Tuning an antibody Fv against a Synechococcus protein

The target is a putative conserved secreted protein from an unclassified Synechococcus, or possibly one domain of it. Its site combines a strand with a helical stretch rich in aromatic and acidic residues.

Target sequence: MGSSPALARPWLYLSSFSHGGTGEACLRDARIALADFGFTRDVETSRFDSQEGGHVEALLSNAPVRAKIECDPKLGVTSLAVTGLNNDLTYDKYSDLFDAEW

Starting Fv: VH: QVHLVQSGAEVKEPGSSVTVSCKASGGKNGNYLISWVRQAPGQGLEWMGGIILESGTATSAQRFQGRVTFTADESTTTVYMDLSSLRSDDTAVYYCARSRIHYMIGDDDGIKLFFDSWGQGTLVTVSS VL: EIVMTQSPATLSLSSGERATLSCRASRSIGTNLAWYQQKPGQAPRLLIYDASSRATGFSARFAGSGSGTEFTLTISSLQSEDSAIYYCQQFDSSGRFTFGQGTKVEIK

All structures and binding changes here are computed by a predictive model, not measured. Binder residues carry H: or L: for the heavy or light chain, target residues have no prefix, and numbering is sequential along each chain.

At the start, CDR-H3 pairs its backbone with Leu12 and Leu14 of the strand. On the helix, H:Arg98 and H:Arg100 form salt bridges with Asp99, and L:Tyr49 rests against Tyr91.

What happens on mutating H:Met104 to Val and L:Tyr49 to Phe?

Result: Predicted binding is stronger, and this variant becomes the current lead. The valine keeps methionine's contacts with Trp11 and Tyr13, and the framework ring stays against Tyr91 without its hydroxyl. Nearby, H:His102 shifts from Tyr91 to Tyr13, H:Phe114 meets Tyr91, and the H:Ile101 backbone hydrogen-bonds to Ser15. Valine's preference for extended backbones may suit the strand pairing, but neither mutation can be credited alone.

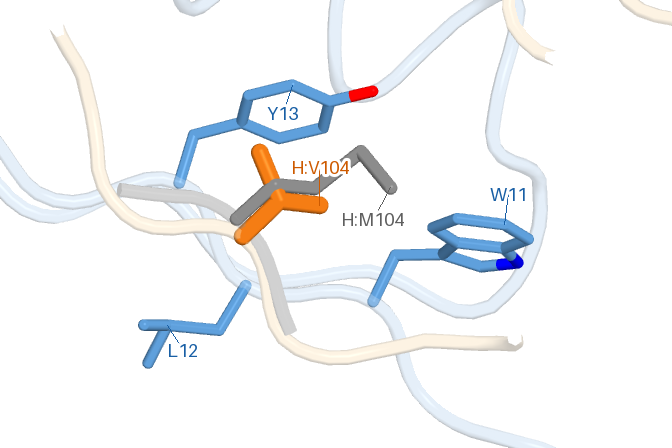
H:Met104 to Val beside Trp11, Leu12 and Tyr13, with the old side chain gray, the new one orange and target residues blue. These views use one predicted model apiece and draw its polar contacts as dashes; the discussion ignores those that don't recur across predictions.

What follows from H:Gly27 to Tyr, H:Arg98 to Tyr, H:Arg100 to Met and H:Phe114 to Ser?

Result: There is a large predicted loss, and the variant cannot be placed reliably on the target. In the current lead, both arginines and the backbone of H:Gly27 in CDR-H1 hold Asp99, while H:Phe114 touches Tyr91. Removing both positive charges beside Asp99 plausibly contributes.

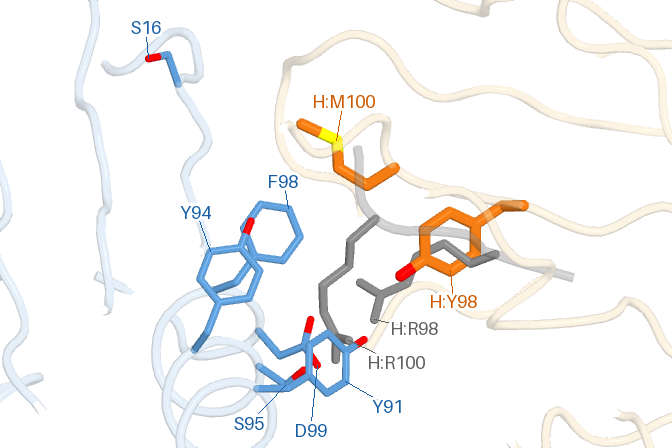
H:Arg100 to Met and H:Arg98 to Tyr, with Tyr91, Phe98 and Asp99.

How does the current lead respond to H:Lys28 to Ile, H:Asn29 to Trp, H:His102 to Tyr and L:Arg54 to His?

Result: Predicted binding is much weaker, with no dependable pose. Beforehand, H:Lys28 only grazes the target, H:Asn29 lies against Phe17 and Phe98, H:His102 hydrogen-bonds to Tyr94, and the L:Arg54 backbone bonds to Asp88. The larger rings at H:29 and H:102 may crowd their aromatic neighbors.

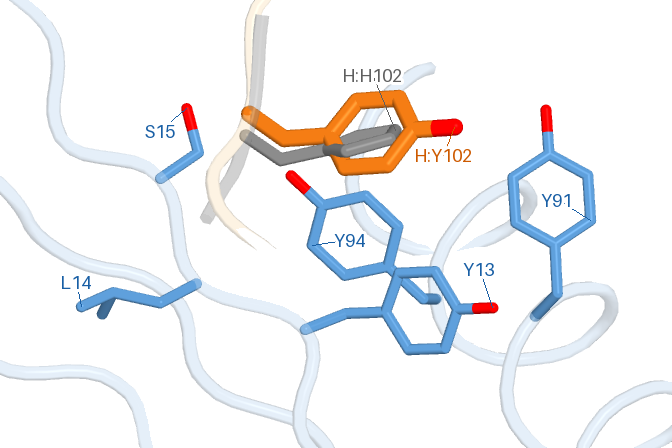
H:His102 to Tyr near Tyr13, Tyr91 and Tyr94.

Within CDR-H3, what comes of H:Arg100 to Gly, H:His102 to Phe, H:Ile105 to Ser and H:Gly106 to Pro?

Result: The set is expected to reduce affinity sharply, and the bound arrangement is uncertain. Glycine cannot replace arginine's salt bridge, and serine offers less nonpolar surface to Leu12. Proline may also constrain a backbone that had bonded to Arg9.

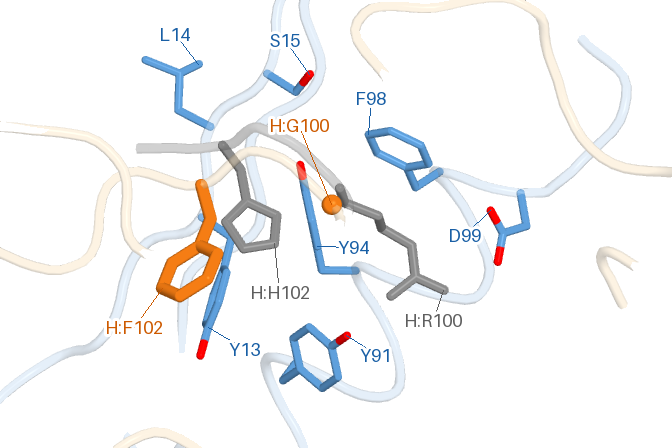
H:His102 to Phe and H:Arg100 to Gly, overlaid on the current lead's pose near Tyr13, Tyr94 and Asp99.

What about H:Ile101 to Val with H:Asp109 to Pro?

Result: Predicted binding is weaker. The backbone bond from H:101 to Ser15 disappears, leaving valine just brushing Ser15 and Phe98, although H:Glu54 gains a hydrogen bond to Ser18 and H:Asp116 one to Tyr91. Neither residue at H:109 touches the target steadily, so any effect there is probably indirect.

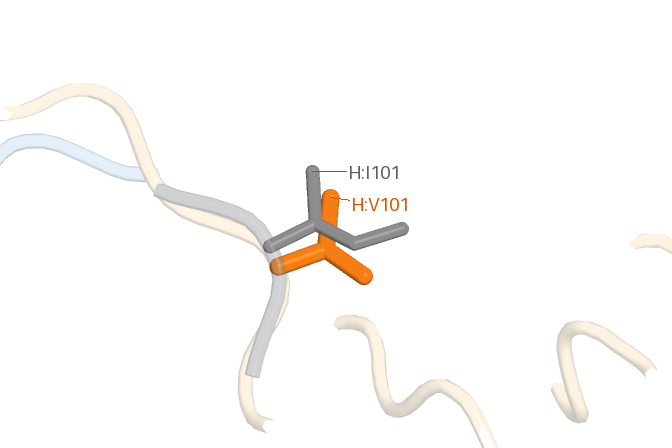
H:Ile101 to Val, with no target residue close enough to draw.

How does a variant fare with H:Gly27 to Tyr, H:Arg100 to Tyr, H:Tyr103 to Met and L:Ser53 to Gly?

Result: It shows a large predicted loss and no trustworthy placement. Tyrosine lacks the charge that H:Arg100 offers Asp99, and glycine lacks the hydroxyl of L:Ser53, which bonds to Asn87 and Asp88. H:Gly27 and H:Tyr103 contact the target through their backbones, so their part is harder to judge.

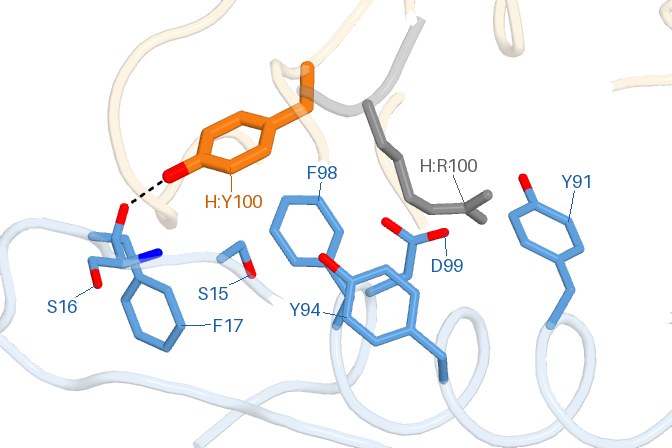
H:Arg100 to Tyr, with Tyr91, Tyr94, Phe98 and Asp99.

What does H:Arg100 to His do by itself?

Result: It is expected to reduce affinity. Histidine nestles among Tyr91, Tyr94 and Phe98 but gives up the Asp99 salt bridge and the hydrogen bonds to Tyr91 and Ser95. H:Lys28 gains contacts while H:Asn29, H:Glu54 and H:Ile101 lose some. In this setting, ring packing apparently does not repay the lost polar interactions.

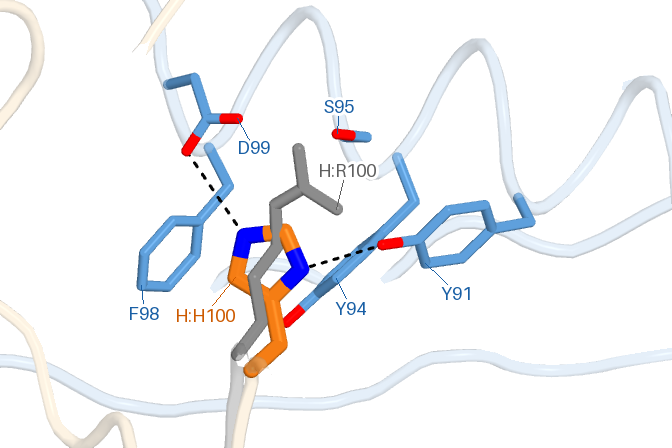
H:Arg100 to His among Tyr91, Tyr94, Ser95, Phe98 and Asp99.

What is the effect of H:His102 to Phe together with L:Phe49 to Tyr?

Result: Predicted binding is far weaker, and the pose is unresolved. Phenylalanine cannot make histidine's hydrogen bond to Tyr94, while tyrosine returns a hydroxyl to the ring beside Tyr91. Either or both may matter.

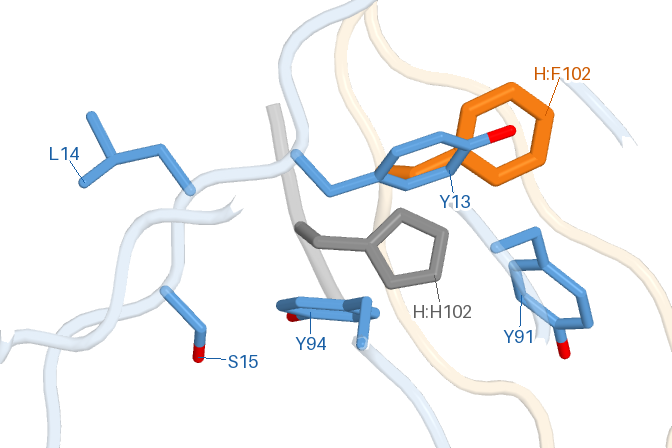
H:His102 to Phe, overlaid on the current lead's pose near Tyr13, Tyr91 and Tyr94.

In CDR-H1, what follows from H:Asn31 to Gly?

Result: The mutation brings a predicted loss. Asparagine hydrogen-bonds to the Ser16 backbone, whereas glycine only skims Phe98. H:Glu54 gains a bond to Ser18, but H:Ile101 loses its bond to Ser15, suggesting a looser hold on the strand.

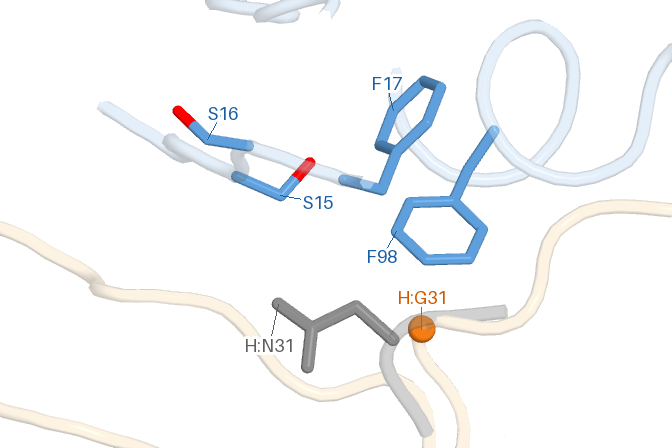
H:Asn31 to Gly beside Ser15, Ser16, Phe17 and Phe98.

What happens with H:Arg100 to Pro, H:His102 to Phe, H:Val104 to Leu and L:Phe49 to Tyr?

Result: This combination is expected to reduce affinity greatly, and no reliable complex emerges. It removes side chains that bond to Asp99 and Tyr94 and alters those lying against Trp11, Tyr13 and Tyr91. Proline may additionally distort CDR-H3.

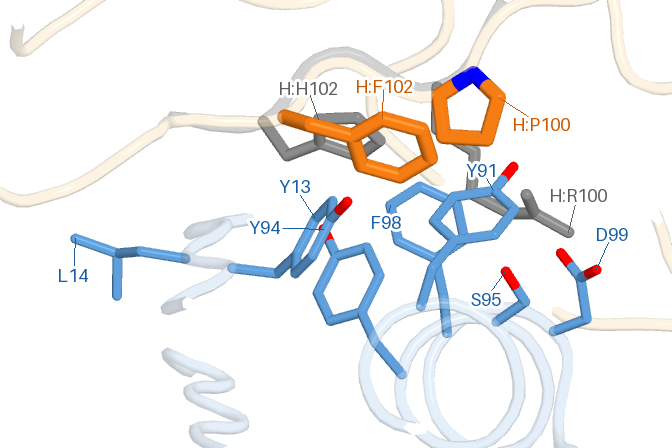
H:His102 to Phe and H:Arg100 to Pro, overlaid on the current lead's pose near Tyr94, Phe98 and Asp99.

How does H:Tyr103 to Phe affect the design?

Result: Predicted binding is weaker. Both residues pair with Leu14 backbone to backbone, so the local contacts do not explain the difference. Elsewhere, H:Ile101 loses its bond to Ser15 and H:Glu54 gains one to Ser18.

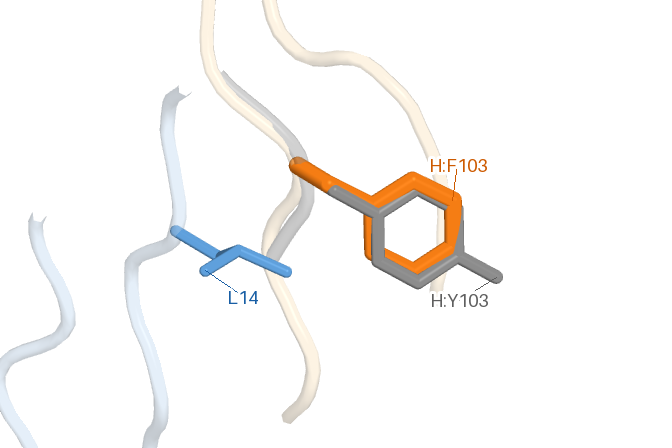
H:Tyr103 to Phe next to Leu14.

In CDR-L2, what does L:Ala55 to Ile do?

Result: It is expected to enhance affinity, and it joins the current lead. Alanine makes no lasting target contact, but isoleucine reaches Tyr91. The larger nonpolar side chain probably buries more of a ring already flanked by L:Phe49 and H:Phe114.

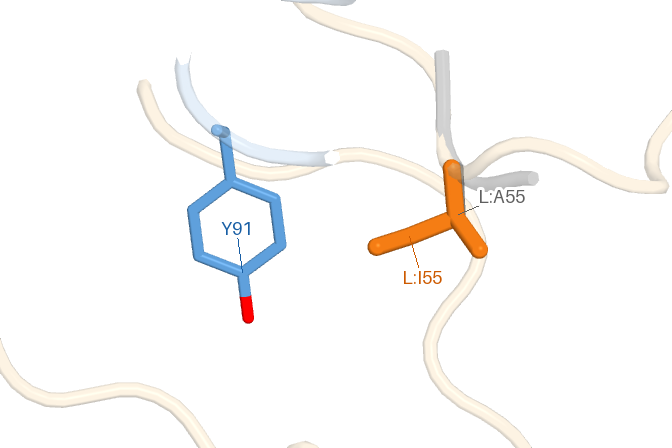
L:Ala55 to Ile next to Tyr91.

What comes of H:Glu54 to Leu, H:His102 to Phe, H:Tyr103 to Phe and H:Gly106 to Pro?

Result: The predicted loss is large. In CDR-H2, leucine abandons glutamate's hydrogen bonds to Ser18. H:Phe102 still touches Tyr13 and Tyr94 but lacks the Tyr94 bond, while H:Phe103 keeps the Leu14 pairing. Proline trades a backbone bond to Arg9 for packing against Arg9 and Trp11, and H:Asp107 leaves Trp11. The combined loss of hydrogen bonds is a likely cause.

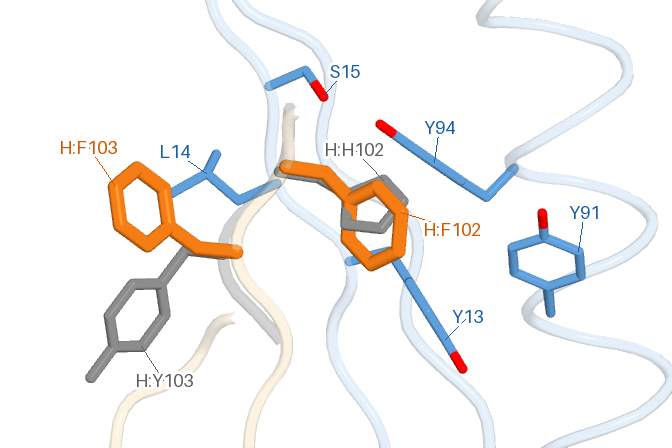
H:His102 to Phe and H:Tyr103 to Phe, with Tyr13, Leu14 and Tyr94.

What is the effect of H:Val104 to Asn?

Result: Predicted binding weakens. Asparagine hydrogen-bonds to Tyr13 but loses valine's contact with Trp11. H:Asp107 also leaves Trp11 and H:His102 loses its Tyr94 bond, though L:Asp50 gains one to Asn87. This aromatic patch seems to prefer a nonpolar partner.

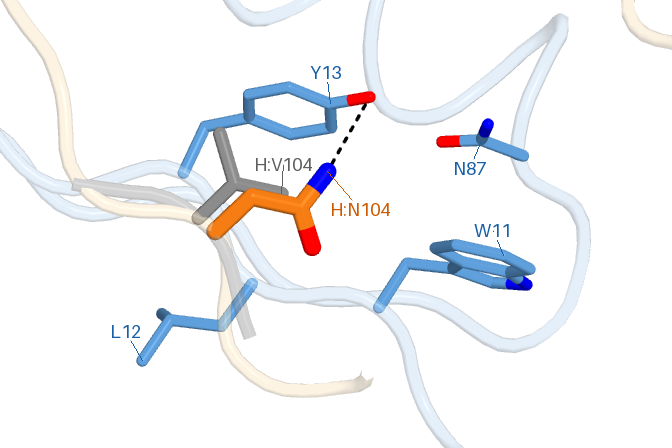
H:Val104 to Asn, with Trp11, Leu12, Tyr13 and Asn87.

How does a variant fare with H:Gly30 to Arg, H:Arg100 to His, H:Ile101 to Val and H:His102 to Phe?

Result: There is a predicted gain, and all four mutations enter the current lead. H:His100 gives up the Asp99 salt bridge but lies against Tyr91 and Phe98, bonding to Ser95 and, through its backbone, to Tyr94. H:Val101 exchanges the Ser15 bond for packing against Tyr13 and Tyr91. H:Phe102 leaves Tyr13 and Tyr94 and scarcely meets Leu14, while H:Arg30 only brushes Phe17.

Elsewhere, H:Asn29 bonds to Ser15 and H:Asn31 meets Phe17, although H:Gly106 loses Arg9 and H:Asp116 sits near the like-charged Asp99. Each of the three CDR-H3 mutations appears earlier in a variant with weaker predicted binding, so the gain probably reflects a joint rearrangement, perhaps helped by H:Arg30 or the already present L:Ile55.

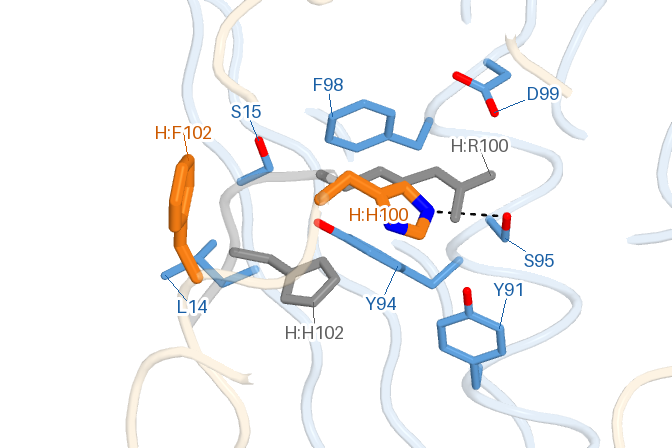
H:Arg100 to His and H:His102 to Phe, with Leu14, Tyr91, Tyr94, Ser95 and Phe98.

What follows from H:Asn29 to Phe, H:Asp116 to Pro, L:Phe49 to Tyr and L:Asp50 to Tyr?

Result: Predicted binding is much weaker, with no settled pose. The mutations remove an unfavorable charge near Asp99, but they also replace hydrogen-bond partners of Ser15 and Asn87 and add a hydroxyl beside Tyr91. Proline may disturb the base of CDR-H3 as well.

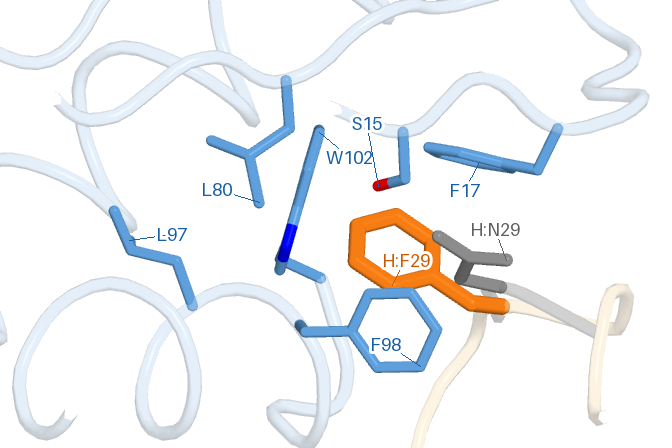
H:Asn29 to Phe near Ser15, Phe17, Phe98 and Trp102.

The best design overall carries H:Gly30 to Arg, H:Arg100 to His, H:Ile101 to Val, H:His102 to Phe, H:Met104 to Val, L:Tyr49 to Phe and L:Ala55 to Ile. Its predicted binding is far stronger than that of the starting Fv, and its interface is modelled with confidence.

Final Fv: VH: QVHLVQSGAEVKEPGSSVTVSCKASGGKNRNYLISWVRQAPGQGLEWMGGIILESGTATSAQRFQGRVTFTADESTTTVYMDLSSLRSDDTAVYYCARSHVFYVIGDDDGIKLFFDSWGQGTLVTVSS VL: EIVMTQSPATLSLSSGERATLSCRASRSIGTNLAWYQQKPGQAPRLLIFDASSRITGFSARFAGSGSGTEFTLTISSLQSEDSAIYYCQQFDSSGRFTFGQGTKVEIK

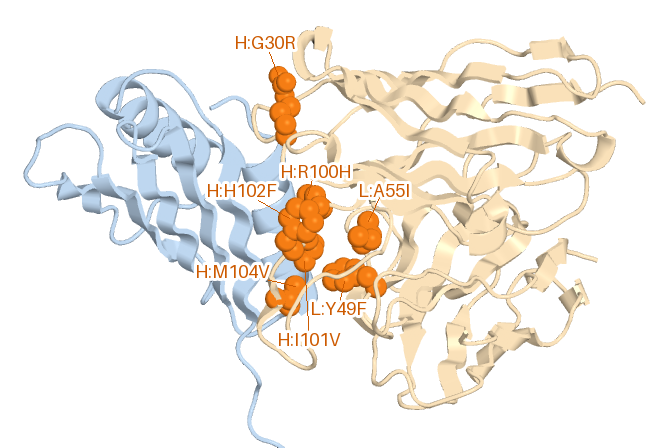
The whole final complex, with the target pale blue, the binder pale orange and side chains that differ from the start as orange spheres.

For this target, the predictions favor surrounding Tyr91 with nonpolar side chains, here L:Phe49, L:Ile55, H:Val101 and H:Phe114, and covering Phe98 with H:Asn29, H:Tyr32 and H:His100. Around these they favor polar partners: H:Arg98 and the H:Gly27 backbone for Asp99, H:Asn29, H:Asn31 and H:Glu54 for the strand's serines, and L:Asp50, L:Ser53 and L:Thr56 for Asn87, Asp88 and Asp92.

The predictions disfavor glycine at H:31, phenylalanine at H:103 and asparagine in place of valine at H:104, each tried alone, as well as combinations that strip several polar contacts without replacing them. Positions H:100 to H:102 are best judged as a unit, since histidine at H:100 brings a predicted loss alone yet belongs to the best design when its neighbors change with it.